Nanobody design against a bacterial ArsR family transcriptional regulator

Target sequence: MSKEEKIMTLHPQGKAGVNILKRRYDFIKDFFLKIVQEHGTITFEKLGDMAVDQLTESFDGKVLWYIVTVKLDLEVRGIIERIPKTSPHQLRMKN

Starting nanobody, numbered sequentially along the chain: EVQLLESGGGLVQPGGSLRLSCAASGRTFGVKAYAWFRQAPGKERELVSEIFSRGKLNYADSVKGRFTISRDNSKNTLYLQMNSLKPEDTAVYYCNAFRIGDDGFTDYWGQGTLVTVSS

A model of the two together, with the target as the first chain:
Amino acid sequence: MSKEEKIMTLHPQGKAGVNILKRRYDFIKDFFLKIVQEHGTITFEKLGDMAVDQLTESFDGKVLWYIVTVKLDLEVRGIIERIPKTSPHQLRMKN
Amino acid sequence: EVQLLESGGGLVQPGGSLRLSCAASGRTFGVKAYAWFRQAPGKERELVSEIFSRGKLNYADSVKGRFTISRDNSKNTLYLQMNSLKPEDTAVYYCNAFRIGDDGFTDYWGQGTLVTVSS
């Protein structure tokens, strides 16, 4: 109840990340990567819409906040990447 | 920018009802979610309810069945209908708008409206 492991997320451009519960980070990361892998490429907007539709009733946090927070972390860690010069903003797994 | 202006707070007895309003103005296109938060004295600000741009709703467990969030798109106004109020609902209630960008997000906040539930 009182002690849960946390993770400090990464933020681009040298900005500070946030210290969040690791179980929430892992849940969102697993969803995020499943969707990116299934689609090959996907716009960030569509991924966010899918997260709202699928996670709002089951996730114990503000879904879109975590989606953005984890997306930035995964980009800095080199797990996913933006496809350059795309509009709308598109994502894929980084090889 | 987005400006948010709350109204409808006040003093009410336990079991009573209030309806909060939040008028949104400015660059509201692209807002992905509107929400109500509340902050009781000495406590952290907490999410009460959320309405997403595509219509899905979310409620904190403590208010489910008592509070209803809604939005009138023609008036660009967010509402919170609060029924069966309890002393534990006493707080400053804040309207929030959440916009997502490529490199993060932006939260917009109103100044808050006080709700006091007291016998």

All structures and binding outcomes here are computed predictions rather than measurements.

The first mutant combined E50->L and F52->M in CDR2 and was predicted to be severely damaging. In the starting design, E50 lay against target K62, and F52 against target V52 and L64. The mutant could not be placed reliably, so the effect of either change was unclear.

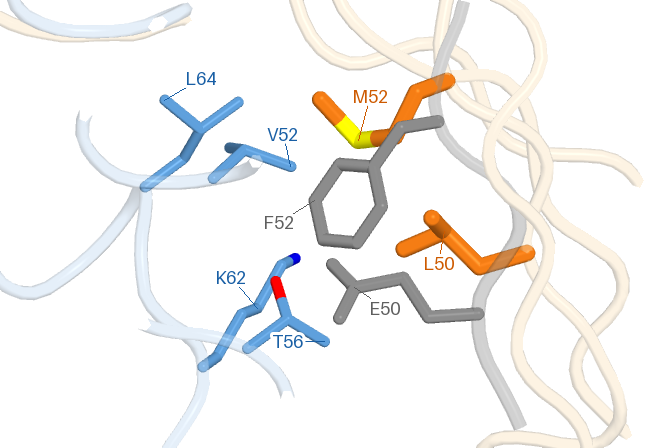
E50->L and F52->M with target V52, T56, K62 and L64; old side chains are gray, new ones orange and target residues blue. In every panel, a dashed line is a polar contact in that particular model; the description keeps to bonds found in a majority of the models.

D103->Y with F105->V, both in CDR3, gave a predicted loss. Y103 gained a backbone hydrogen bond to target H11 and packed against Q13, while V105 still met target W65 and V68. However, the binder's D102 lost its hold on target K71 and H89, suggesting that the loop had shifted.

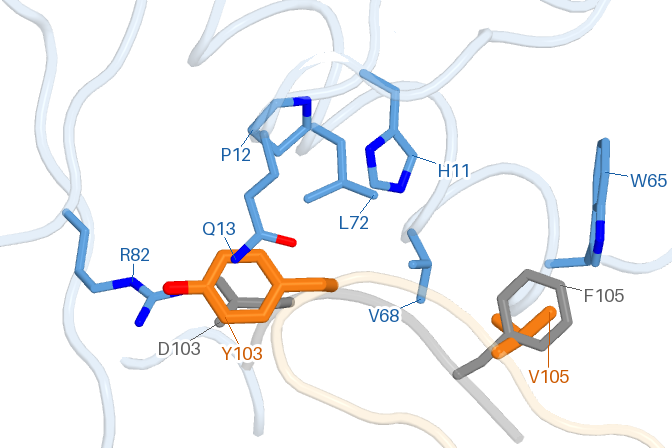
D103->Y and F105->V with target H11, Q13, W65 and V68.

K32->I in CDR1 and G104->I in CDR3 were expected to reduce affinity sharply. No dependable pose emerged. Isoleucine could not replace the salt bridge from K32 to target E45, and a branched side chain at 104 may have strained the loop.

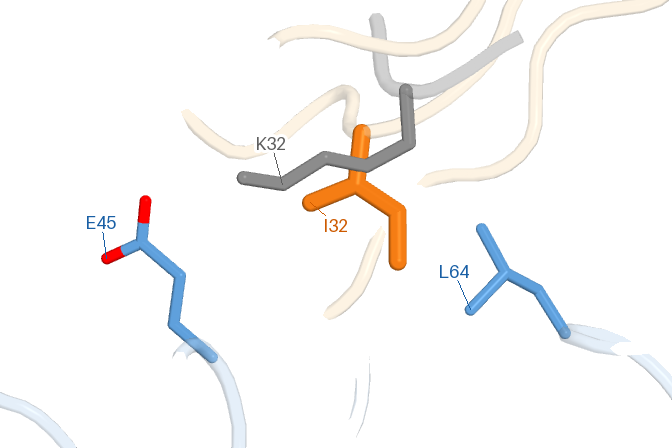
K32->I with target E45 and L64.

Pairing F52->I with I100->F in CDR3 made a far poorer predicted binder. Both original residues touched target L64, with I100 also reaching F44 and V68. The new pose was uncertain, but keeping both positions hydrophobic was apparently not enough.

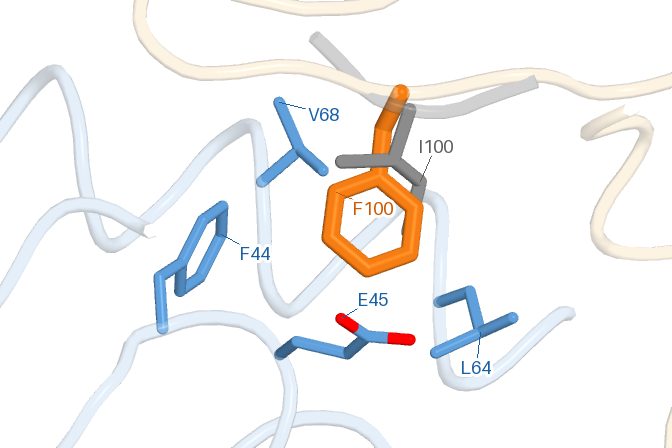
I100->F with target F44, L64 and V68.

R54->N in CDR2 and D107->E in CDR3 were predicted to improve binding. N54 hydrogen-bonded to target D53 in place of the arginine's salt bridge, and E107 kept the salt bridge to target K62. A few contacts elsewhere disappeared, so the contacts did not explain the gain. This mutant became the parent sequence.

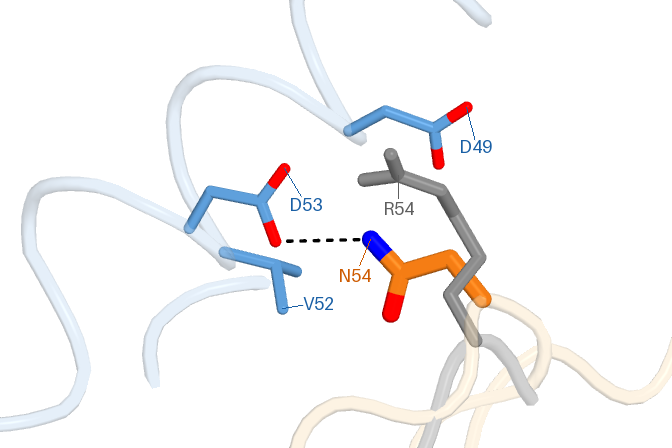
R54->N with target D49, V52 and D53.

F52->Y and I100->W brought a large predicted loss. Y52 added contact with target T56, and W100 left target V68 for F44, E45, G48 and L64. Although other contacts formed, the binder's K56 lost target V52 and its salt bridge to E57, and the binder's N58 lost T56. The bulkier rings may have displaced CDR2.

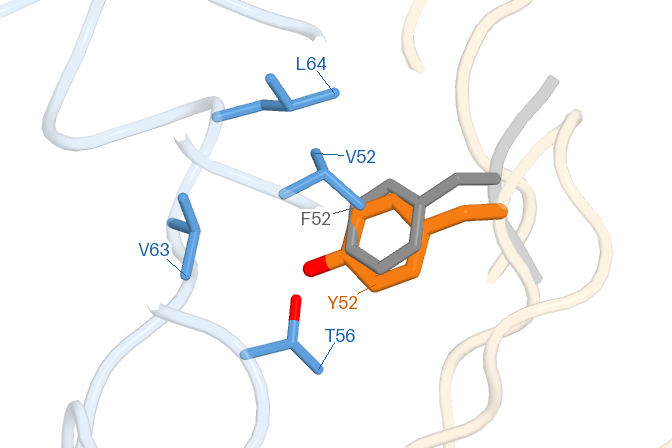
F52->Y with target V52, T56 and L64.

The CDR3 changes F98->L and D102->L were predicted to impair binding heavily. F98 had spanned target K62, L64, W65 and V68, whereas leucine reached only L64 and W65. L102 gained a backbone hydrogen bond to target K71 and packed against H89, but placed a nonpolar group beside basic residues.

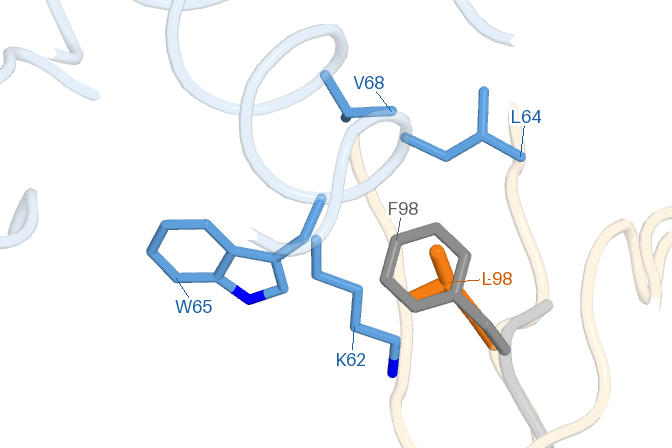
F98->L with target K62, L64, W65 and V68.

With F52->L and I100->V, predicted binding fell steeply. L52 kept target V52 but lost L64, and V100 touched target F44 instead of V68. The salt bridges from binder K56 and E107 also vanished. The smaller side chains probably filled the hydrophobic surface less well.

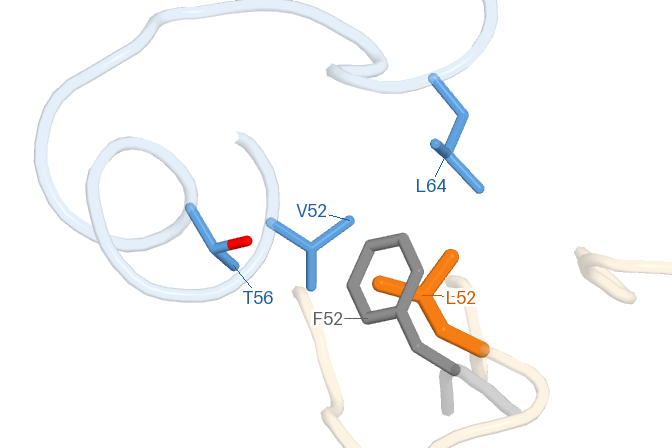
F52->L with target V52, T56 and L64.

F52->Y together with N54->V was predicted to be strongly damaging. Y52 retained target V52 and L64, while V54 traded the hydrogen bond to target D53 for packing against D49. Binder K32 and I100 gained contacts, but a nonpolar residue beside these aspartates, or the added hydroxyl at 52, may have cost more.

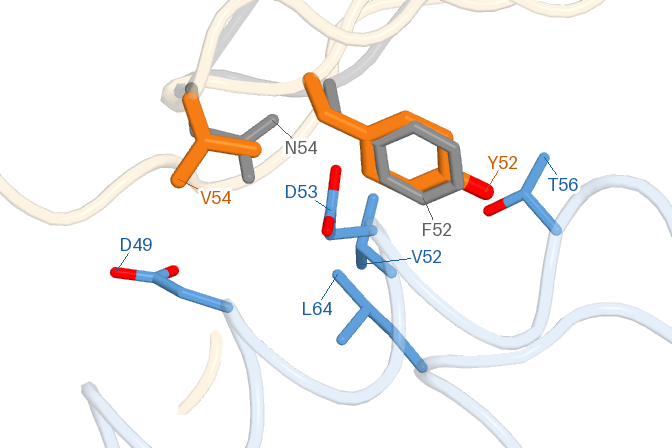
F52->Y and N54->V with target D49, V52, D53 and L64.

The mutant carrying K32->Y and E107->Y was a much poorer predicted binder. Y32 hydrogen-bonded to target G48 and D49 and packed against L64, but Y107 only grazed target W65. The salt bridges to target E45 and K62 were gone, and binder F98 lost K62 and W65. Neutral rings seemed a poor exchange for charge pairing.

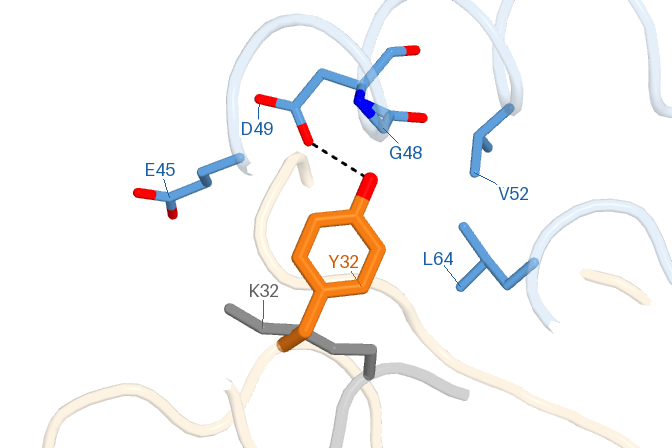
K32->Y with target E45, G48, D49 and L64.

F52->W and D102->Y were expected to reduce affinity greatly. F52 had rested on target V52 and L64, while D102 sat loosely near target K71, R82 and H89. Crowding was possible, but the model found no convincing arrangement to examine.

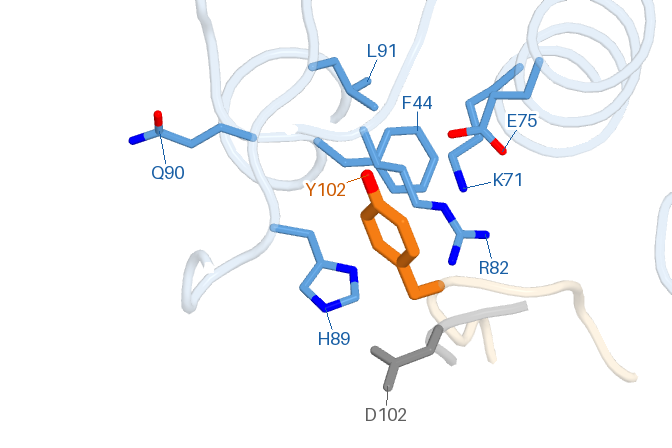
D102->Y with target K71, R82 and H89.

K32->R, alongside L57->I in CDR2, was predicted to be advantageous. Where lysine had paired with target E45, arginine packed against it, hydrogen-bonded to its backbone and formed a salt bridge with D49. I57 made no lasting target contact, so the arginine's broader bonding was the likelier, though unproven, cause. Both changes entered the parent sequence.

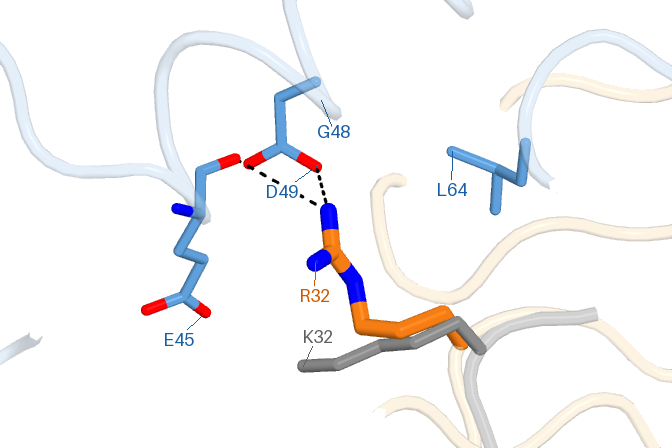
K32->R with target E45, G48 and D49.

F98->L with D103->N produced a predicted loss. L98 still touched target L64 and W65, while N103 reduced a salt bridge with target R82 to a hydrogen bond. The missing charge could have mattered, as could the missing ring, since both mutants containing L98 fared poorly.

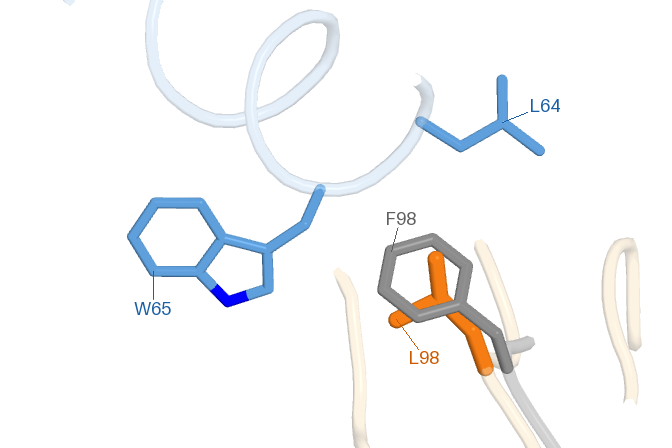
F98->L with target L64 and W65.

E50->R and N58->H in CDR2 gave a predicted gain. E50 had no stable contact in the parent sequence, but R50 hydrogen-bonded to the backbone of target G61. N58 had touched only target T56; H58 also packed against D60 and G61 and hydrogen-bonded to E57 and the D60 backbone. Binder F52 extended to target T56 and V63, and framework L47 met G61. This closer fit apparently outweighed losing the salt bridges from binder K56 and E107, and the mutant became the parent sequence.

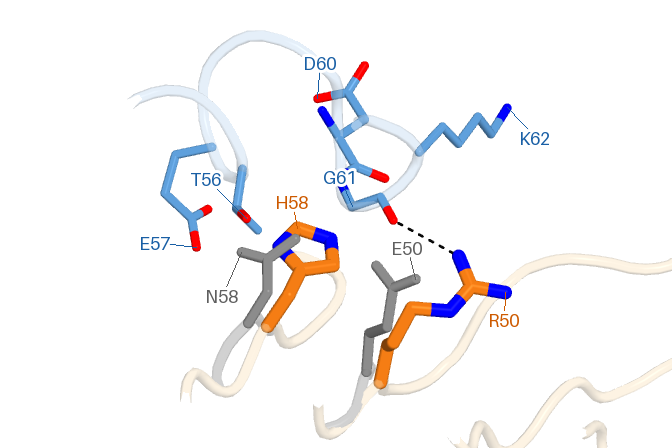
E50->R and N58->H with target T56, E57, D60 and G61.

R32->K and H58->D were predicted to impair binding severely. K32 formed salt bridges with target E45 and D49, although the backbone hydrogen bond was lost. D58 only brushed target T56 and G61, and binder L47 lost G61. An aspartate was plausibly repelled by target E57 and D60.

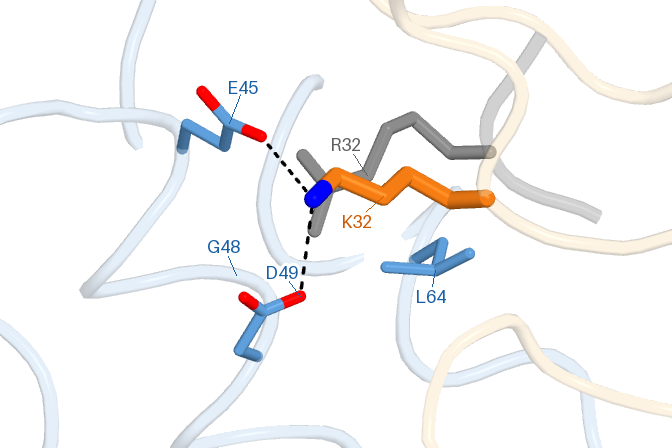
R32->K with target E45, G48 and D49.

D102->E with D103->G led to a large predicted loss. In the parent sequence, D102 formed a salt bridge with target R82 and D103 hydrogen-bonded to target Q13. The mutant's placement was unreliable; the longer acid or the flexible glycine may have unsettled the loop.

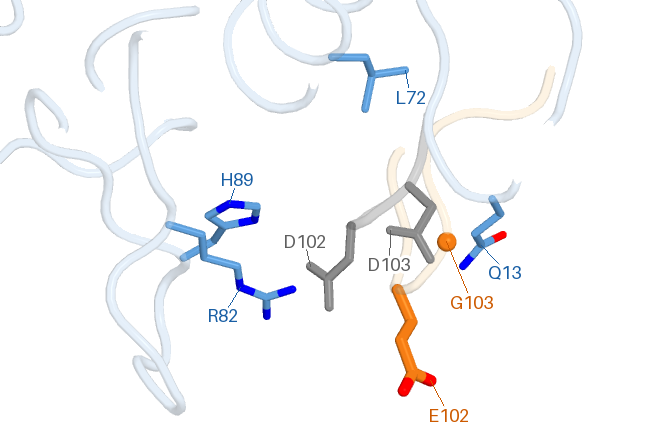
D102->E and D103->G, laid onto the parent sequence's pose, with target Q13, R82 and H89.

The best design carried K32->R, E50->R, R54->N, L57->I, N58->H and D107->E. It was a far better predicted binder than the start, with a confidently modelled interface.

Final sequence: EVQLLESGGGLVQPGGSLRLSCAASGRTFGVRAYAWFRQAPGKERELVSRIFSNGKIHYADSVKGRFTISRDNSKNTLYLQMNSLKPEDTAVYYCNAFRIGDDGFTEYWGQGTLVTVSS

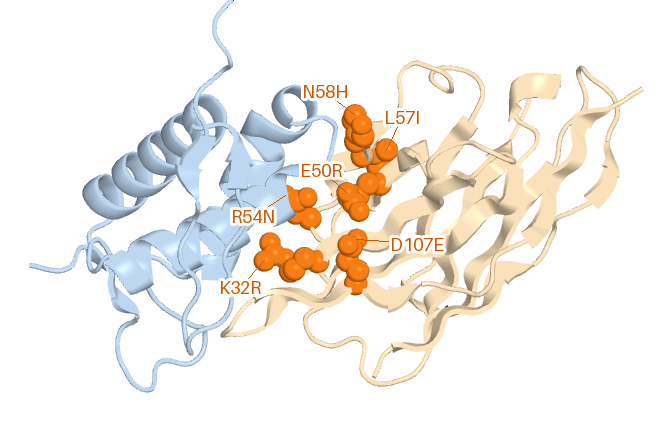
The final complex, with the target pale blue, the binder pale orange and side chains that differ from the start as orange spheres.

The predictions favor a hydrophobic center formed by binder F52, F98, I100 and F105, covering target F44, V52, V63, L64, W65 and V68. Every mutant that altered one of these binder residues fared worse, whether the replacement was larger or smaller. Changes always came in pairs, however, so no single position's preference was isolated.

Around that center, the predictions favor polar side chains matched to the target: arginine at binder position 32 for target E45 and D49, asparagine at 54 for D53, and arginine at 50 with histidine at 58 for the stretch from T56 to G61. Aspartates at binder positions 102 and 103 suit target R82 and Q13. The predictions argue against replacing those aspartates, removing the positive charge at 32, putting an acid at 58, or adding bulk simply to make more contacts.